The target is excinuclease ABC subunit C from Cytophagales, a protein of bacterial nucleotide excision repair, and the sequence here may be a single domain of it. The site spans a strand and a neighboring helical stretch, which a nanobody meets mainly through CDR2 and CDR3.

Target: MDTFTVYILYSPTIDKFYIGYTSNIEQRLHFHNDSDKNKIWTKRGQPWEVFFTIQGLHKSQALKIEKYIKRMKSKKHIQELPNNPKSVEELKVKFR

Starting nanobody: QVQLQESGGGLVMTGGSLRLSCAVSGRTVKIYAMAWFRQAPGKEREFVSGMGLSPKFTYSADSVKDRFTISRDKTKNTVYLQMNSLKPEDTAVYYCAADTKGTGSTKVYEETYNYWGQGTQVTVSS

The two are predicted to dock like this:
């Protein structure tokens, strides 16, 4: 159980990011795009697309990184993650 | 399968401009990201500029950020690299690359991209 992923989805429909973590990204993406169980804005944002992932994490590490990214509440910071591998490595170290 | 064909390379003077094109062909495979890489003689191939599914999100190496612009023409299934204010240091073979895996990997890494063009030579003379 050592392979958790922090994932960031983007909705072009509502121009918003969604941040979560999972041990199965493919199943989780399918759930976000085909499920009526989400009563919040995530249903309005379908279809969701994978924007960025941080893979190979322990569960607690993934949880802490997910919370950190959510707390930043910065579209600019999120947008820059795919082009900033040093920041990603720093997060992995910070929350090991 | 995805096939990528670069064009638009050539010889240009310092301070000049070029626009590279990457024609994308193939069947039914979704492309999650496109990028340009370059390789100068005797150097490792390096990331130049890239974009994801949305043209809103583009990324560029610091050395070219203010001079090179990546863009896409959906109707022609073509990705471009507009290169302005060219310097001799920009001399390299430029490669177009595509990510069809969609894992959300960091865009600057070669291993993110699983399809590659053959490259086009850009030479910037003094």
């Amino acid at each position: 159980m050592d392979t958790f992923t922090v994932y960031i989805l983007y909705s072009p429909t509502i121009d918003k990011f969604y941040i979560g973590y999972t041990s199965n990204i493919e199943q989780r993406l399918h759930f976000h795009n085909d499920s009526d169980k989400n009563k919040i804005w995530t249903k309005r944002g379908q279809p969701w697309e994978v924007f960025f992932t941080i893979q190979g994490l322990h569960k607690s590490q993934a949880l802490k990184i997910e919370k950190y990214i959510k707390r930043m509440k910065s579209k600019k910071h999120i947008q820059e993650l795919p082009n900033n591998p040093k920041s990603v490595e720093e997060l992995k170290v910070k929350f090991r | 399968q995805v096939q990528l064909q670069e064009s638009g390379g050539g010889l240009v003077m310092t301070g000049g401009s070029l626009r590279l094109s990457c024609a994308v062909s193939g069947r039914t495979v979704k492309i999650y990201a496109m990028a340009w890489f370059r390789q100068a003689p005797g150097k490792e191939r390096e990331f130049v500029s890239g974009m994801g599914l949305s043209p809103k999100f583009t990324y560029s190496a610091d050395s070219v950020k203010d001079r090179f612009t990546i863009s896409r023409d959906k109707t022609k299934n073509t990705v471009y690299l507009q290169m302005n204010s060219l310097k001799p240091e920009d001399t390299a073979v430029y490669y177009c690359a595509a990510d069809t895996k969609g894992t959300g990997s960091t865009k600057v890494y070669e291993e993110t991209y699983n399809y590659w063009g053959q490259g086009t030579q850009v030479t910037v003379s003094s």

All structures and binding outcomes here are computed, and none comes from an experiment. Numbering runs sequentially along each chain and follows no antibody scheme. Every swap is in the binder.

## Trial 1: position 56

The swap p.Lys56Arg changes a CDR2 lysine that forms a salt bridge with target Asp15. The predicted consequence is weakened binding. Arginine keeps the bridge, and also packs against and hydrogen-bonds to target Tyr10. These added contacts do not explain the loss, and the starting design remains the running best.

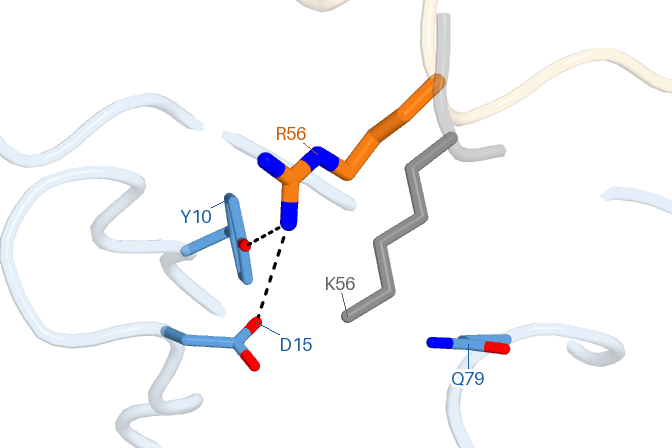
The swap p.Lys56Arg near target Tyr10 and Asp15, with the old side chain gray, the new one orange and target residues blue. Here and below, any dashes link polar atoms that lie close in one sampled model; the discussion ignores those that don't recur across predictions.

## Trial 2: position 104

In CDR3, p.Gly104Asn replaces a glycine whose backbone hydrogen-bonds to target Thr53. The swap probably leaves the binder holding the target about as tightly, and it is not adopted. Asn104 makes no steady contact, and binder Thr103 also loses its bond to Thr53. Binder Ser105 may compensate, since it now bonds to the Thr53 backbone and packs on target Phe52.

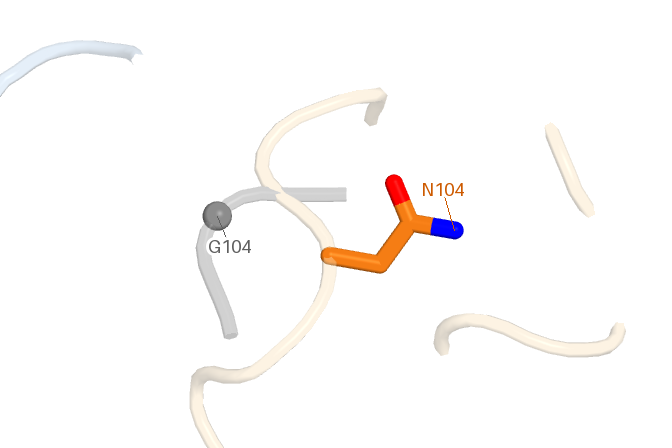
The swap p.Gly104Asn, with the old binder laid onto the new pose and no target residue close enough to draw.

## Trial 3: position 104

The swap p.Gly104Met puts a long, nonpolar side chain on the same glycine that pairs with target Thr53. Predicted affinity decreases sharply relative to the running best. The variant has no reliable pose, so it is only an inference that methionine crowds a close backbone approach. Glycine stays.

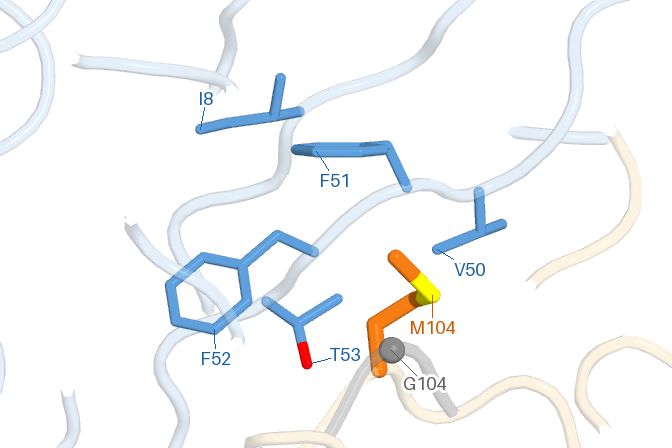
The swap p.Gly104Met beside target Val50, Phe51, Phe52 and Thr53.

## Trial 4: positions 57, 104 and 109

The variant p.Phe57Tyr/p.Gly104Ser/p.Tyr109Asp alters three contacts. Phe57 in CDR2 rests on target Tyr10, Phe17, Phe51 and Gln79, while in CDR3 Gly104 bonds to target Thr53 and Tyr109 lies against target Pro85. The result is a large predicted loss of affinity, with no dependable placement of the binder. All three swaps add polarity, but none can be blamed individually, and the set is dropped.

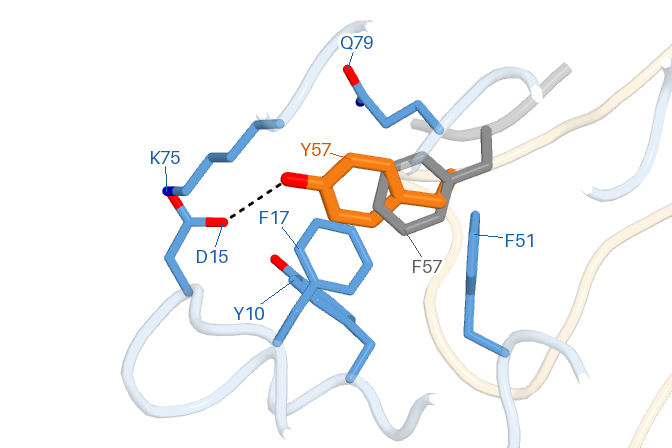
The p.Phe57Tyr swap near target Tyr10, Phe17, Phe51 and Gln79.

## Trial 5: position 56

The swap p.Lys56Met removes the charge that pairs with target Asp15. Set against the running best, the variant comes out ahead in predicted affinity and takes its place.

Met56 has no steady target contact, but the pose shifts. Binder Lys30 in CDR1 forms a salt bridge with target Glu49, binder Ser54 hydrogen-bonds to the same glutamate, and binder Pro55 settles against target Tyr10. Binder Leu53 leaves Glu49, and binder Phe57 leaves Tyr10 and target Phe17. Since lysine and arginine both pair with Asp15, that tether may hold CDR2 in a less favorable position.

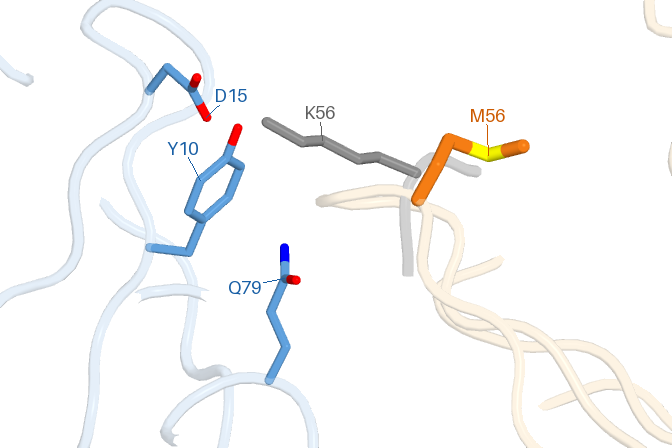
The swap p.Lys56Met near target Tyr10, Asp15 and Gln79.

## Trial 6: positions 54, 55 and 59

Three CDR2 residues change in p.Ser54Gly/p.Pro55Leu/p.Tyr59His. Ser54 bonds to target Glu49, Pro55 sits against target Tyr10, Phe17, Phe51 and Gln79, and Tyr59 touches target Asn83. This binder is predicted to be much looser than the running best and is set aside. Its pose is uncertain. Losing the serine hydroxyl and the rigid proline could unsettle the loop, though the three effects cannot be separated.

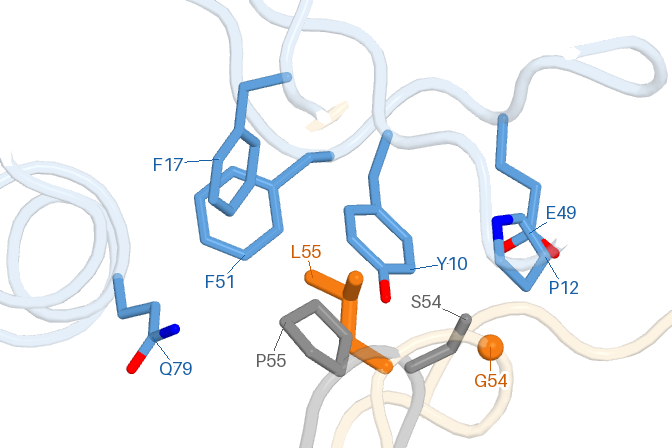
The swaps p.Ser54Gly and p.Pro55Leu near target Tyr10, Phe17, Glu49 and Phe51.

## Trial 7: position 57

The swap p.Phe57Leu trades the ring lying against target Gln79 for a smaller, branched side chain. The computed consequence is greatly weakened binding. No trustworthy pose emerges to show why, although the ring may help support CDR2 in this particular design. The running best is unchanged.

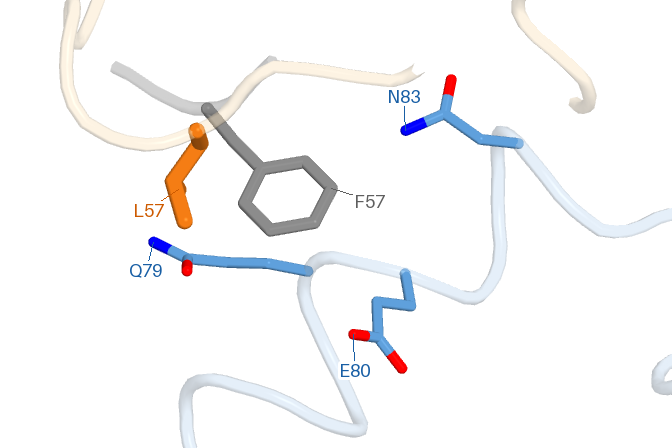
The swap p.Phe57Leu near target Gln79, Glu80 and Asn83, with the variant laid onto the earlier design's pose.

## Trial 8: position 59

With p.Tyr59Met, a flexible chain replaces the CDR2 ring that packs on target Asn83. The model suggests this leaves the binder holding less tightly, so tyrosine stays. Methionine still reaches Asn83. A flat ring with a hydroxyl may simply suit this polar neighbor better.

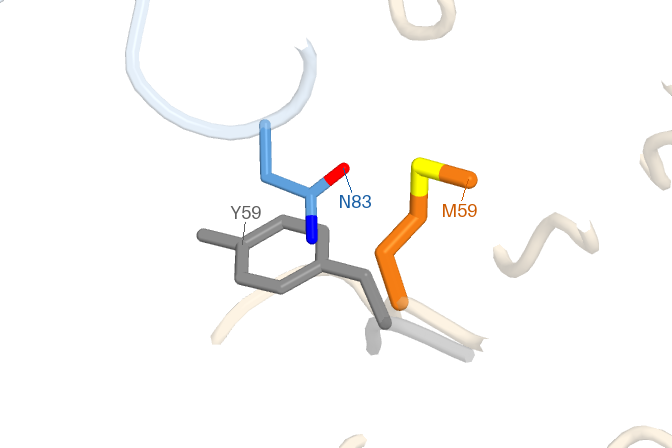
The swap p.Tyr59Met beside target Asn83.

## Trial 9: position 104

The swap p.Gly104Arg brings a long, charged side chain to the backbone pairing with target Thr53. Modelled affinity decreases against the running best, and the swap is discarded.

Arg104 keeps the pairing, bonds to the backbone of target Val50, and packs on Val50 and target Phe52. However, the pose shifts. Binder Lys30 loses its bridge to target Glu49, and binder Pro55 moves off target Phe17 and Gln79 toward Glu49, while binder Phe57 returns to target Tyr10 and Phe17. Accommodating the arginine appears to cost more than its contacts provide.

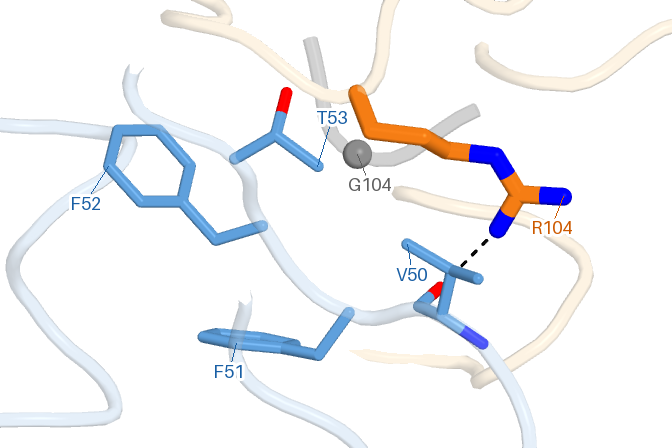
The swap p.Gly104Arg beside target Val50, Phe51, Phe52 and Thr53.

## Trial 10: position 55

The swap p.Pro55Ile replaces the proline nestled against target Tyr10, Phe17, Phe51 and Gln79. The variant shows a predicted affinity loss and is not kept. Isoleucine touches the same four residues, so the difference may lie in proline's compact shape or its restraint of the CDR2 backbone.

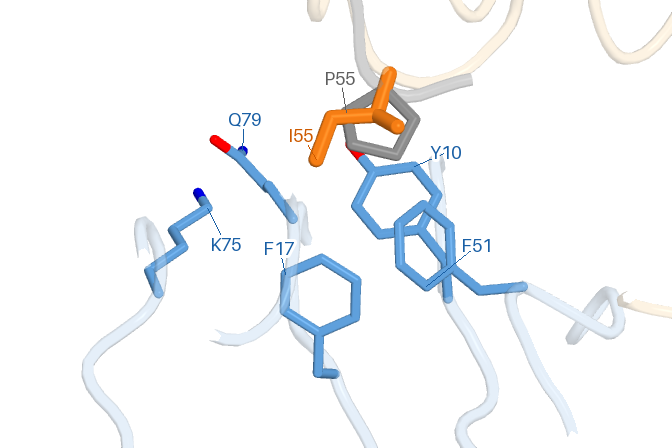
The swap p.Pro55Ile among target Tyr10, Phe17, Phe51 and Gln79.

## Trial 11: positions 54, 57 and 102

In p.Ser54Lys/p.Phe57Met/p.Gly102Gln, the outgoing serine bonds to target Glu49, the phenylalanine rests on target Gln79, and the CDR3 glycine only grazes target Val50. The variant comes out far behind the running best in computed affinity and is dropped.

Lys54 forms a salt bridge with Glu49, Met57 touches Gln79 and target Glu80, and Gln102 packs on Val50 and bonds to its backbone. These plausible contacts leave the loss unexplained, and no single swap can be held responsible.

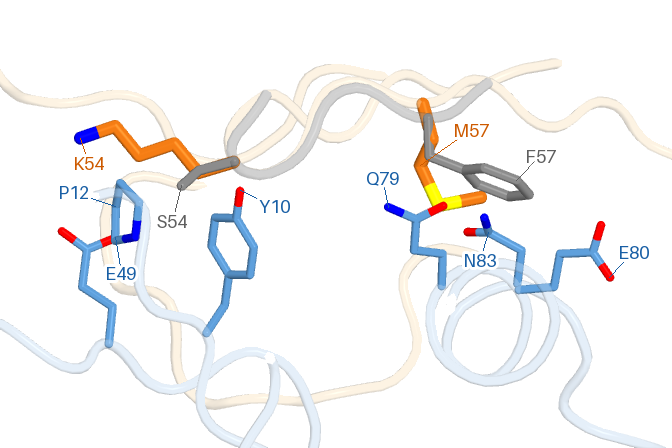
The swaps p.Ser54Lys and p.Phe57Met near target Glu49, Gln79 and Glu80.

## Trial 12: position 105

The swap p.Ser105Val changes a CDR3 serine that just brushes target Phe52 and Pro82. The binder is predicted to be much looser than the running best, so serine stays. Valine makes equally little contact, but binder Phe57 loses its packing on target Gln79 and binder Lys107 its packing on Pro82. The branched side chain may distort the loop and disturb contacts elsewhere.

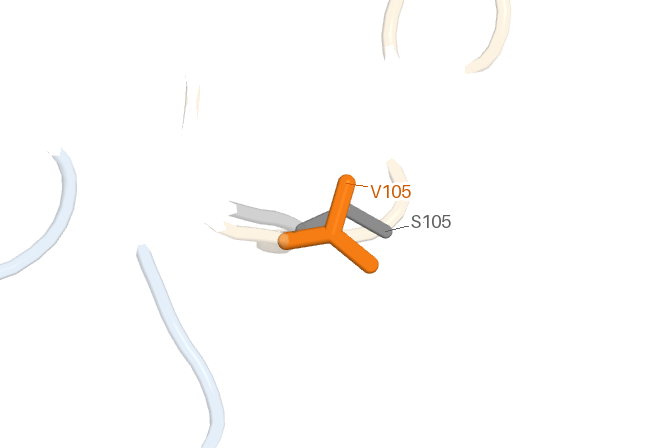
The swap p.Ser105Val, with no target residue close enough to draw.

## Trial 13: position 107

In CDR3, p.Lys107Phe replaces a lysine that packs on target Pro82 and shares a backbone hydrogen bond with it. The expected consequence is severely weakened binding, and the swap is rejected. The binder cannot be placed with confidence. A bulky ring may be hard to fit where the two backbones meet.

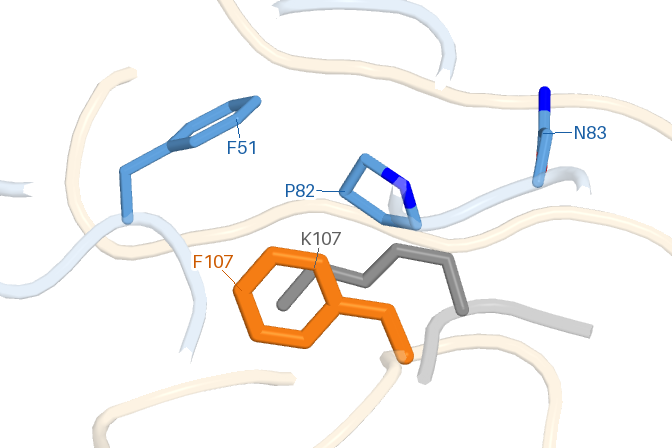
The swap p.Lys107Phe near target Phe51, Pro82 and Asn83.

## Trial 14: position 106

The swap p.Thr106Tyr enlarges a CDR3 residue that touches only target Pro85. By prediction, it leaves the binder holding more tightly, and the variant becomes the running best. Tyr106 keeps Pro85 and also reaches target Phe52, Pro82 and Val88. The ring likely covers a nonpolar patch between strand and helix that threonine is too short to span.

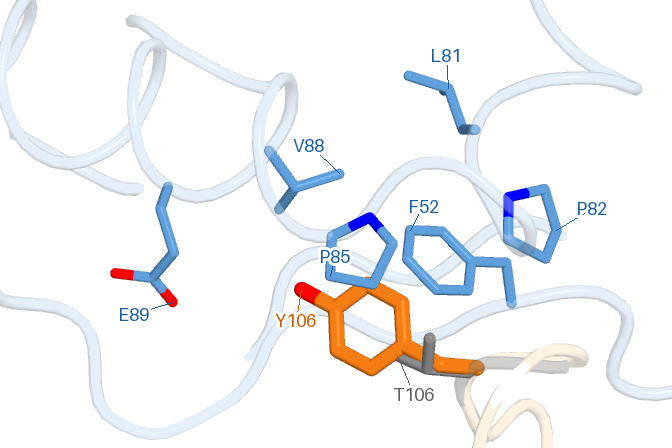
The swap p.Thr106Tyr among target Phe52, Pro82, Pro85 and Val88.

## Trial 15: positions 52, 57 and 107

The variant p.Gly52Arg/p.Phe57Leu/p.Lys107Asp changes both loops. Gly52 in CDR2 has no steady contact, Phe57 now lies against target Phe51 and Gln79, and Lys107 packs on and bonds to target Pro82. Predicted affinity increases over the running best, and all three swaps are carried forward.

Arg52 bonds to the Phe51 backbone and packs on Phe51 and Pro82. Leu57 keeps both of the ring's partners, while Asp107 keeps only the backbone bond. Binder Tyr59 gains a hydrogen bond to the Gln79 backbone, and binder Pro55 loses touch with Gln79. Arginine may fill space that glycine leaves empty, but the credit belongs to the set. Leucine alone fares badly in trial 7, so its effect seems to depend on the surrounding sequence.

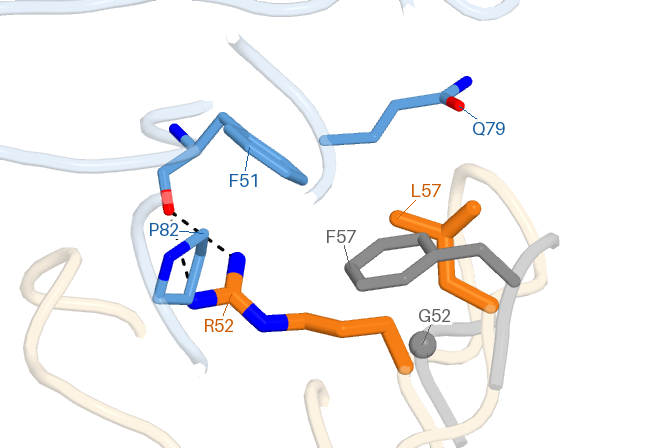
The swaps p.Gly52Arg and p.Phe57Leu beside target Phe51, Gln79 and Pro82.

## Trial 16: position 104

The swap p.Gly104Met is applied to the updated binder, where glycine still hydrogen-bonds to target Thr53. The variant gives a predicted affinity loss and is not adopted. Met104 packs on target Val50, Phe51 and Phe52 and keeps the backbone-to-backbone bond, but loses the second bond to Thr53. As with arginine, a long side chain seems to fit here only at a cost, whereas the shorter asparagine is tolerated.

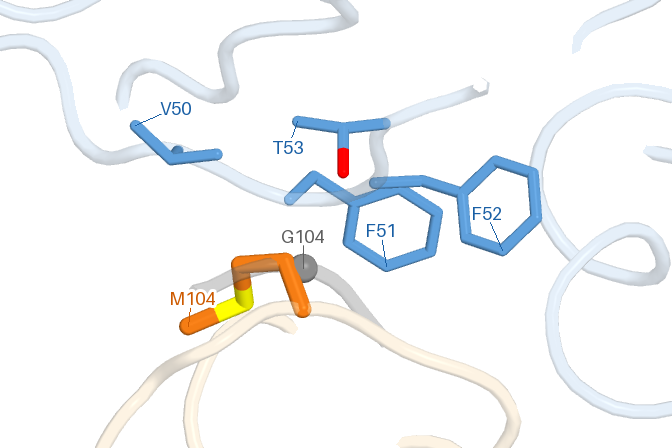
The swap p.Gly104Met against target Val50, Phe51, Phe52 and Thr53.

## The resulting design

The overall best is the design from trial 15, carrying p.Gly52Arg/p.Lys56Met/p.Phe57Leu/p.Thr106Tyr/p.Lys107Asp. It is predicted to bind far better than the start, with a confidently modelled interface.

Final nanobody: QVQLQESGGGLVMTGGSLRLSCAVSGRTVKIYAMAWFRQAPGKEREFVSGMRLSPMLTYSADSVKDRFTISRDKTKNTVYLQMNSLKPEDTAVYYCAADTKGTGSYDVYEETYNYWGQGTQVTVSS

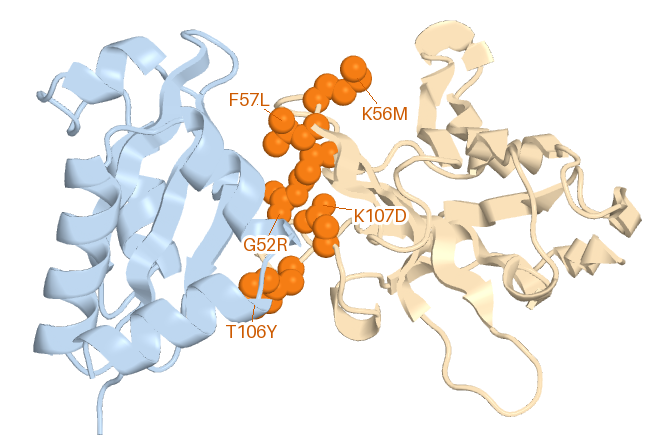
The whole final complex, with the target pale blue, the binder pale orange and side chains that differ from the start shown as orange spheres.

## What this target wants

In CDR3, the predictions favor tyrosine at binder position 106, covering target Phe52, Pro82, Pro85 and Val88, with binder Val108 and Tyr109 also against Pro85. Backbone bonds run from binder positions 103 and 104 to target Thr53, and from 107 to Pro82. Glycine at 104, serine at 105 and a charged residue at 107 suit this arrangement.

In CDR2, they favor proline at 55 against target Tyr10 and Phe51, tyrosine at 59 beside target Asn83, and uncharged methionine at 56. Binder Ser54 and CDR1's Lys30 supply polar partners for target Glu49. Arg52 and Leu57 pack on Phe51, but are supported only as a set with Asp107.

The predictions argue against a positive charge at binder position 56, long side chains at 104, valine at 105, phenylalanine at 107 and an isolated change to leucine at 57. Extra contacts alone are a poor guide here, since several variants add them and still lose predicted affinity.